Designing a minibinder for a Rhamnaceae pectinesterase inhibitor domain-containing protein

Target sequence: MAFPSLSHILTLSIFITFLLKPFHLVKSNEEVITKLCSKTEEPVICRDCLNSEPSSKKADSHALLIIAINCAQRDTSSMYTDVFKLYNETPEDNTQLKDFLNECSWRSMDATQLFDAVLRYATASDYDSANIVMTDNVVPQVNFCLKQFDDQAQSLPVPEQVLAGSIAVNQDCKIVLQIMNNIVG

Starting binder sequence: MKRKLVKLLAALWKGVMELRYKKRKKDADGDDDDDDDDELVDAFDLDTLDAMVEAILEMLDIVQEMPQD

The predicted pose of the binder on its target:
Amino acid sequence: MAFPSLSHILTLSIFITFLLKPFHLVKSNEEVITKLCSKTEEPVICRDCLNSEPSSKKADSHALLIIAINCAQRDTSSMYTDVFKLYNETPEDNTQLKDFLNECSWRSMDATQLFDAVLRYATASDYDSANIVMTDNVVPQVNFCLKQFDDQAQSLPVPEQVLAGSIAVNQDCKIVLQIMNNIVG
Amino acid sequence: MKRKLVKLLAALWKGVMELRYKKRKKDADGDDDDDDDDELVDAFDLDTLDAMVEAILEMLDIVQEMPQD
């Protein structure tokens, strides 16, 4: 039976140590993100958002919150873009749909602008004020767009751009609010 | 003080935004009938409502610099 030499044992030990180092580092950082997101009602969307930003690899909870707010603002801006494009494509004689889409584009633009205030308060670690603006102003603007189509006097099907955009923004806002709540305790 | 100011500004922003949305709908209809069931909508033009929104956002920035309660 051949025994490994001291040189082979040392080489194998160094190789094993070398392989484990990057694995531990990556798992530890991803574990922080996964743990934070598991406290939200949307853990998959939360992880996808936080991992979309390369700086998340070194971020604390405060910086992860800022990334989450940026995701919400980005999706609200994308909703505006998609709705405004549909508005421009909608014929002028389709008056009711065109009016609803115009209002949706204004409301999503206003919500996108409000996220600048949310970011300023959250960056200053004033999470209570950021929460107020999110809850009282941002979320109701996005929800108004979708609720127009649900009005008792109107029987318009909800365009996919409105539905998908509204769902995405509401999920993002929920994540932001839940992360802020976890930081405050 | 800061929290109360933020809540006041949030409520004011919401109220002004609702007036602006109602005004846009009334102007888009092009209808100038005498059915005045919201006199507040008639009190302001869109340029004035836009200026009020911008002022509220500026005040939110000013209040942000205040110490927390």
């Amino acid at each position: 039976m051949a025994f490994p030499s001291l040189s082979h044992i040392l080489t194998l030990s160094i190789f094993i140590t070398f392989l484990l180092k990057p694995f531990h580092l990556v798992k530890s950082n991803e574990e922080v993100i996964t743990k934070l997101c598991s406290k939200t009602e949307e853990p998959v969307i939360c992880r996808d958002c936080l991992n979309s930003e390369p700086s998340s690899k070194k971020a604390d909870s405060h910086a992860l919150l800022i990334i989450a707010i940026n995701c919400a603002q980005r999706d609200t801006s994308s909703m505006y873009t998609d709705v405004f494009k549909l508005y421009n494509e909608t014929p002028e004689d389709n008056t009711q749909l065109k009016d609803f889409l115009n209002e949706c584009s204004w409301r999503s633009m206003d919500a996108t602008q409000l996220f600048d205030a949310v970011l300023r308060y959250a960056t200053a670690s004033d999470y209570d004020s950021a929460n107020i603006v999110m809850t009282d102003n941002v979320v109701p603007q996005v929800n108004f767009c979708l609720k127009q189509f649900d009005d008792q006097a109107q029987s318009l099907p909800v365009p996919e751009q409105v539905l998908a955009g509204s769902i995405a923004v509401n999920q993002d806002c929920k994540i932001v609010l839940q992360i802020m709540n976890n930081i405050v305790g | 003080m800061k929290r109360k100011l933020v809540k006041l500004l949030a409520a004011l922003w919401k109220g002004v935004m609702e007036l602006r949305y109602k005004k846009r709908k009334k102007d888009a209809d092009g209808d100038d009938d005498d059915d005045d069931d919201d006199e507040l909508v008639d009190a302001f033009d869109l340029d004035t409502l836009d200026a009020m929104v911008e002022a509220i956002l500026e005040m939110l920035d000013i209040v942000q610099e205040m110490p927390q309660d």

The site is a largely helical surface of the target, where acidic residues such as Asp110, Asp126 and Asp128 lie among Trp106, Leu114, Tyr121, Ile132 and the basic Arg107 and Arg120. The binder meets it with helices 1 and 3 and its C-terminal tail. Below, residues numbered up to 69 are the binder's, and higher numbers are the target's.

All structures and binding effects here are model predictions, and experiments might show something different. Each round mutates the template, meaning the best design so far, and is compared with it.

Round 1. Problem: How does R3K+Q68I change predicted binding? Solution: It boosts binding in the model. Lys3 keeps the arginine's salt bridge to Asp128 and its contact with Ile132, while Ile68 rests against Asp126 as the glutamine did. These unchanged contacts do not explain the gain, and neither mutation can be credited alone. Both enter the template.

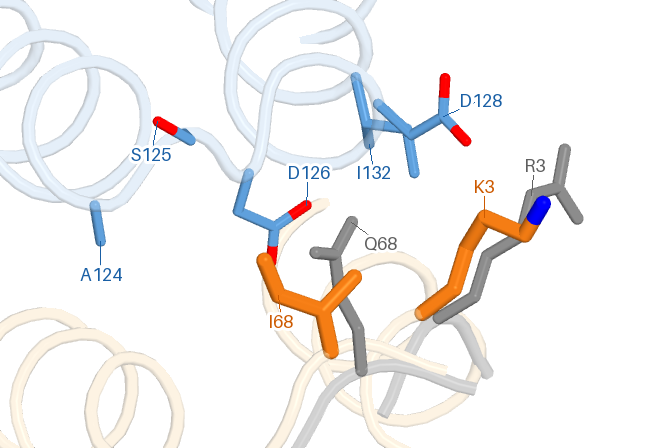
R3K+Q68I near target Asp126, Asp128 and Ile132, with old side chains gray, new ones orange and target residues blue. These views use one predicted model apiece and draw its polar contacts as dashes; the text follows the consensus of the predictions, so the two can differ.

Round 2. Problem: Is E18P+I68E good or bad for predicted binding? Solution: Very bad, and the template stands. In the template, Glu18 only grazes Arg107 and Ile68 lies against Asp126; the variant cannot be placed reliably on the target. Proline may disrupt helix 1 by removing a backbone hydrogen bond, and Glu68 may be repelled by Asp126. Either could account for the loss.

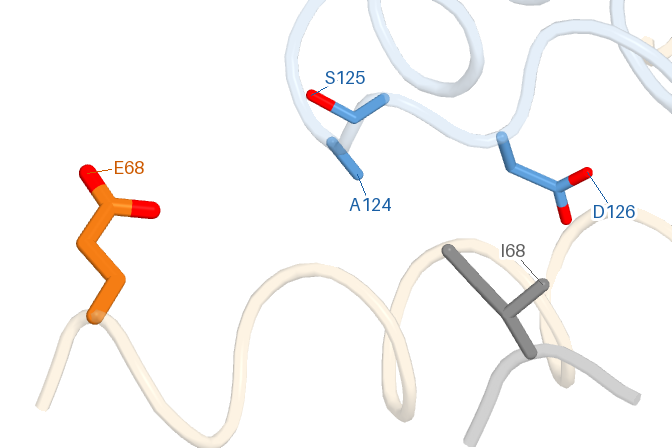
I68E near target Ala124, Ser125 and Asp126, with the variant laid onto the template's pose.

Round 3. Problem: The claim is that V6A+Q64I binds better than the template. Agree or disagree? Solution: Disagree; it is predicted to bind far worse and is dropped. Val6 nestles among Tyr121, Ser129 and Ile132, while Gln64 touches Arg120 and Tyr121 and makes a backbone hydrogen bond with the latter. The variant has no dependable pose. Alanine may underfill the valine's space, and β-branched isoleucine may fit poorly at 64.

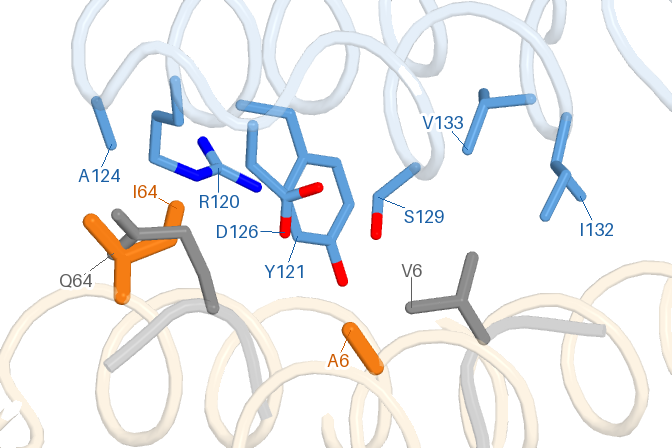
Q64I and V6A near target Arg120, Tyr121, Ser129 and Ile132.

Round 4. Problem: Is the modelled effect of V6S+W13H+D61Q on affinity enhancing, neutral or detrimental? Solution: Strongly detrimental, so the template stays. Ser6 trades the valine's packing for a hydrogen bond to Tyr121. Trp13 spans Asp110, Leu114, Asn137 and Gln141; the smaller His13 still touches Leu114 and hydrogen-bonds to Asp110 and Asn137, but no longer reaches Gln141. Gln61 gives up the salt bridge to Arg120. The new hydrogen bonds probably cannot repay the lost nonpolar contact.

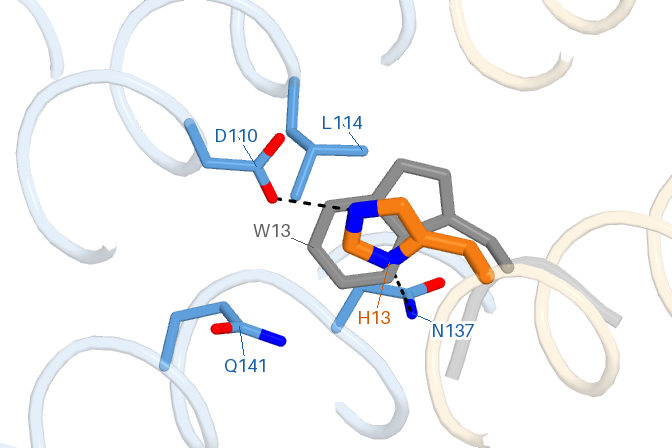
W13H near target Asp110, Leu114, Asn137 and Gln141.

Round 5. Problem: Does predicted binding get worse or better with A10M+R20H+Y21L? Solution: Worse, most likely, and the template is retained. Met10 keeps the backbone hydrogen bond to Asn137 and adds packing on Val133, Asp136 and Asn137. Leu21 keeps Glu103, leaving Phe144 for Trp106 and Arg107. However, His20 loses the arginine's salt bridge to Asp110, and Trp13 slips off Gln141. These losses may outweigh the added packing.

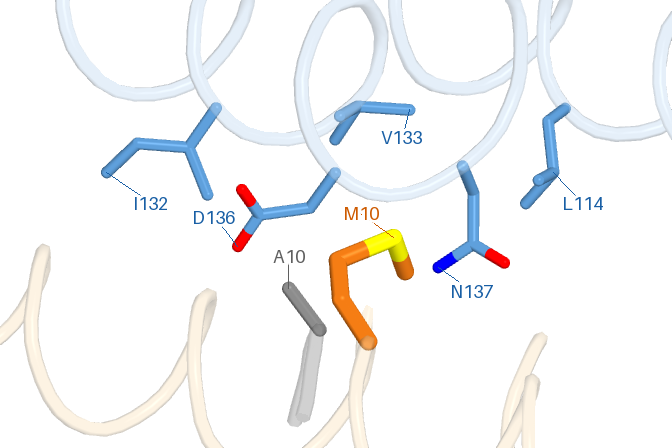
A10M near target Val133, Asp136 and Asn137.

Round 6. Problem: Does M17S+A28R+Q64S gain or lose affinity? Solution: It is predicted to gain affinity. Ala28 has no lasting contact, whereas Arg28 forms salt bridges to Asp99 and Glu103 and a hydrogen bond to Asn102. Ser17 gives up the methionine's contact with Asp110, perhaps making room for Tyr21, which now hydrogen-bonds to Asp110 and Gln141. Ser64 leaves Arg120 but keeps its packing and backbone hydrogen bond with Tyr121. A positive charge reaching an acidic patch is a plausible cause, though no mutation is isolated. All three join the template.

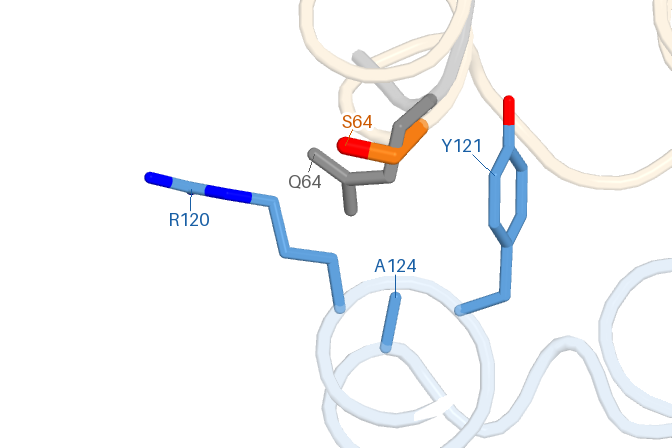
Q64S near target Arg120, Tyr121 and Ala124.

Round 7. Problem: What does D29H+D35S do to binding? Solution: It leaves predicted binding about as is, so neither mutation is kept. Asp29 sits near the similarly charged Asp99, and His29 replaces that pairing with a packing contact. The repulsion may be weak at this edge of the site. Loop position 35 has no stable target contact before or after.

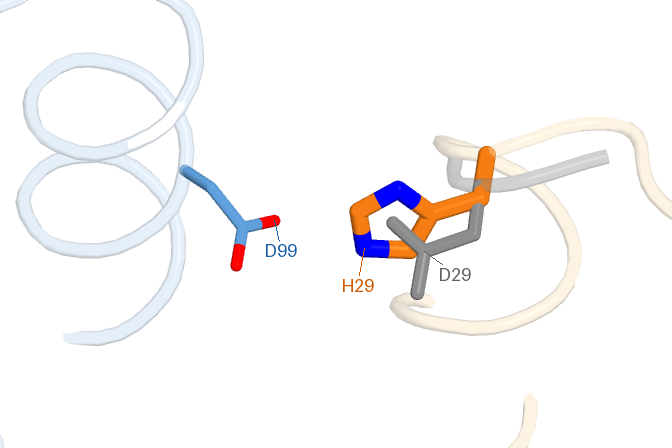
D29H beside target Asp99.

Round 8. Problem: Good or bad for binding: D38E+D47E+L60F? Solution: Neither, by prediction, and the template remains. Positions 38 and 47 keep their charge and stay out of the interface. Phe60 preserves the leucine's packing and backbone hydrogen bond with Tyr121 and also reaches Ala117 and Val133. Meanwhile, Tyr21 loses both hydrogen bonds and Glu18 loses a salt bridge to Arg107, so gains and losses may cancel.

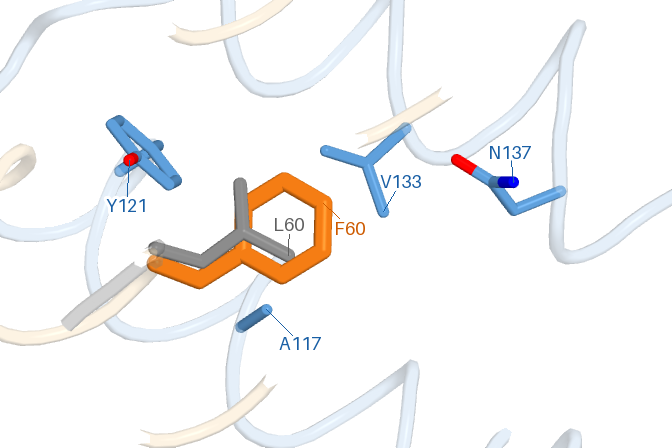
L60F near target Ala117, Tyr121 and Val133.

Round 9. Problem: Would you agree that R20E+Y21T+I68V improves on the template? Solution: No; it is expected to bind much worse and is set aside. The model finds no convincing placement. Glu20 puts a negative charge where arginine pairs with Asp110. Threonine is probably too short to replace Tyr21, which lies against Trp106 and Arg107 and hydrogen-bonds to Asp110 and Gln141. Trimming Ile68 beside Asp126 seems milder, but its share is unknown.

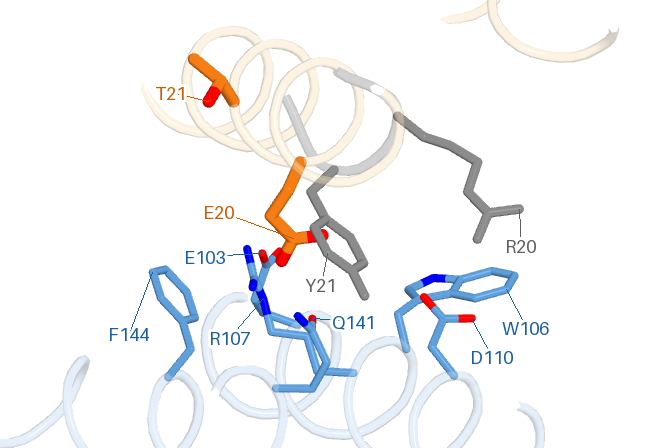
Y21T and R20E near target Trp106, Arg107, Asp110 and Gln141, with the variant laid onto the template's pose.

Round 10. Problem: Classify V6R+D29N as enhancing, neutral or detrimental to affinity. Solution: Severely detrimental in the model; the template holds. Arg6 retains the valine's three neighbors, adding a salt bridge to Asp128 and a hydrogen bond to Ser129. Asn29 removes the charge near Asp99 and makes no lasting contact. Elsewhere, Lys3 leaves Ile132 and Tyr21 loses its hydrogen bonds. Since position 29 tolerates histidine, the likelier cause is a long, charged side chain in a space suited to valine.

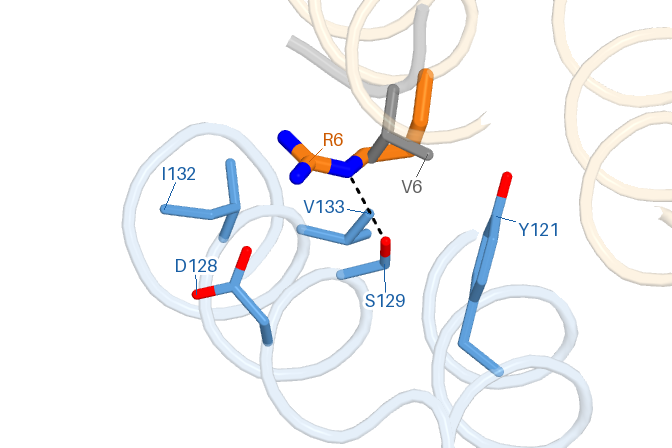
V6R near target Tyr121, Asp128, Ser129 and Ile132.

Round 11. Problem: With K2N+D29P, is binding better or worse? Solution: Worse, according to the prediction, so both are discarded. Lys2 lies against Tyr121 and forms a salt bridge with Asp126, while the shorter, neutral Asn2 merely brushes Asp126 and Ser129. Ser64 also loses its backbone hydrogen bond to Tyr121. Pro29 makes no stable contact and may disturb the helix beside Arg28, so either mutation could contribute.

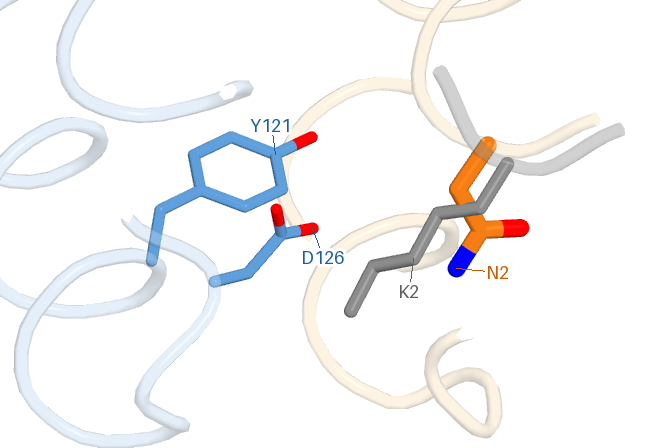
K2N near target Tyr121 and Asp126.

Round 12. Problem: Compared with the template, does L60F+D61A gain or lose affinity? Solution: Neither; predicted affinity is roughly conserved, and the template is unchanged. Phe60 again adds Ala117 and Val133 to its contact with Tyr121. Ala61 still touches Arg120 but cannot form the aspartate's salt bridge. That bridge may be worth little, or the added packing may compensate.

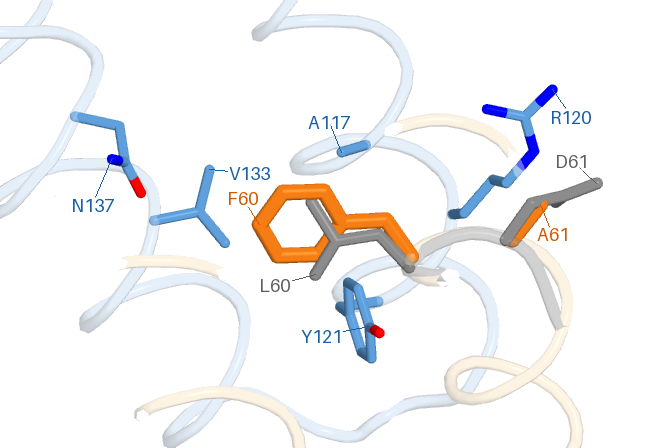
L60F+D61A near target Ala117, Arg120, Tyr121 and Val133.

Round 13. Problem: How does W13R+E39R alter binding? Solution: It sharply erodes predicted binding and is not adopted. Arg13 touches Leu114 and hydrogen-bonds to Asn137, but lacks the tryptophan's packing on Asp110 and Gln141. The binder shifts, pulling Lys2 and Val6 off Tyr121. Position 39, in helix 2, has no stable target contact either way, which points to the loss of the broad aromatic ring as the likelier cause.

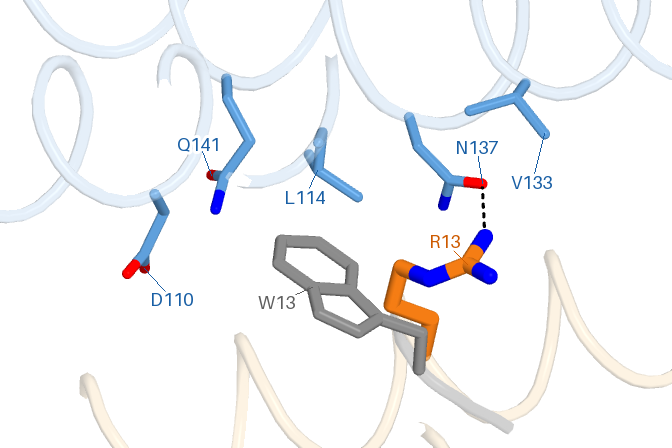
W13R near target Asp110, Leu114, Asn137 and Gln141.

Round 14. Problem: Is R24A+D61F good or bad for binding? Solution: Neither good nor bad in the model, and the template stays. Ala24 touches Trp106 as the arginine does, and Arg20 now touches it too. Phe61 exchanges the Arg120 salt bridge for packing across Asp116, Ala117 and Arg120. Neither original charge appears essential.

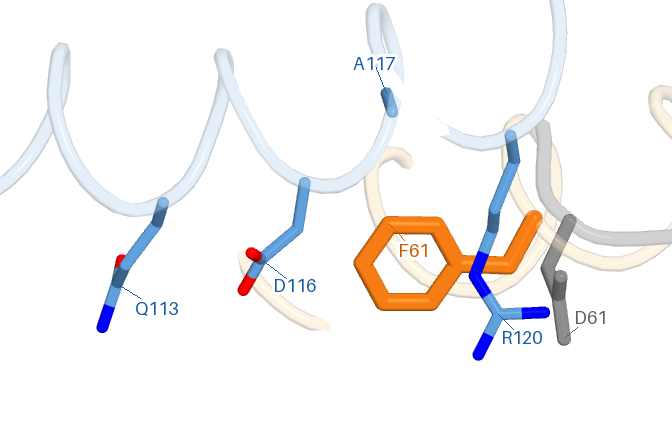
D61F near target Asp116, Ala117 and Arg120.

Round 15. Problem: Agree or disagree: D29H+L60F+D61A is a better binder than the template. Solution: Disagree; predicted binding is about equal, and nothing is carried forward. His29 replaces the like-charge pairing with a hydrogen bond to Asp99. Phe60 again reaches Ala117 and Val133, and Ala61 lacks the Arg120 salt bridge. Set beside round 12, this suggests the new hydrogen bond adds little.

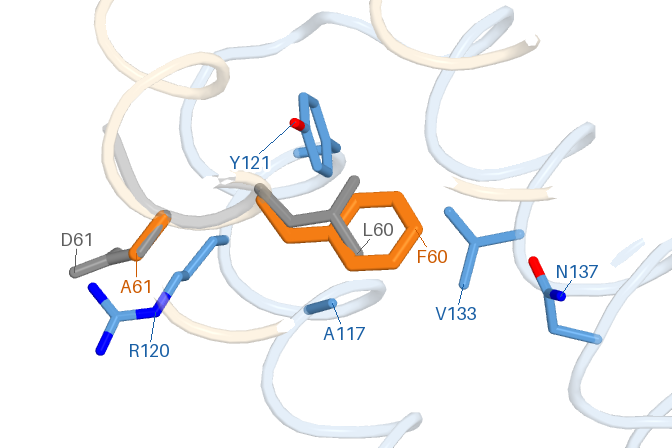
L60F+D61A beside target Arg120, Tyr121 and Val133.

Round 16. Problem: Enhancing, neutral or detrimental: what is the effect of L8E+L60F+D61A on affinity? Solution: Neutral, as modelled, so the template is kept. Phe60 and Ala61 repeat their trade of a salt bridge for wider packing. Neither leucine nor glutamate at position 8 holds a target contact, which probably explains why adding a charge there matters little.

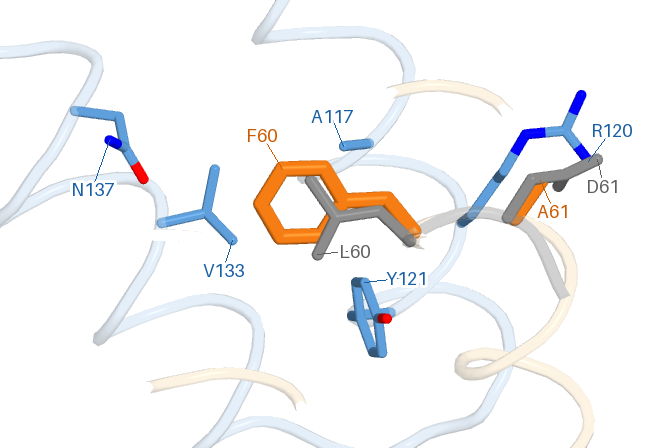
L60F+D61A with target Ala117, Arg120, Tyr121, Val133 and Asn137.

The best design is the template from round 6, carrying R3K+M17S+A28R+Q64S+Q68I, and it is predicted to bind far better than the starting binder.

Final binder sequence: MKKKLVKLLAALWKGVSELRYKKRKKDRDGDDDDDDDDELVDAFDLDTLDAMVEAILEMLDIVSEMPID

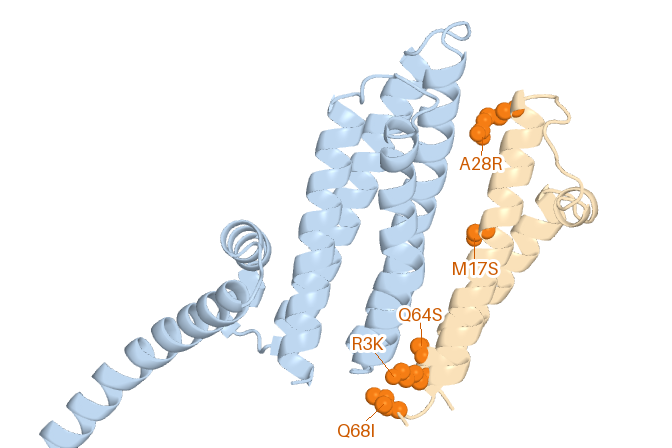
The whole final complex, with the target pale blue, the binder pale orange and side chains that differ from the start as orange spheres.

What does this target want from a binder? The mutations come in groups, so advice on single positions is inferred. The predictions favor a compact hydrophobic residue at 6, valine, against Tyr121 and Ile132; a broad aromatic at 13, tryptophan, over Leu114 and Asn137; and tyrosine at 21, reaching Asp110 and Gln141. Around these, they favor positive side chains facing the target's acids: Lys2 for Asp126, Arg20 for Asp110, and Arg28 for Asp99 and Glu103. Lys3, Ser17, Ser64 and Ile68 belong to favored combinations. Position 60 accepts leucine or phenylalanine against Tyr121, and position 61 accepts aspartate, alanine or phenylalanine beside Arg120.

The predictions weigh against shrinking or charging positions 6 and 13, even when new hydrogen bonds result. They also disfavor variants that remove the positive charge at 2 or 20, put proline in helix 1, or place acidic side chains opposite Asp110 or Asp126.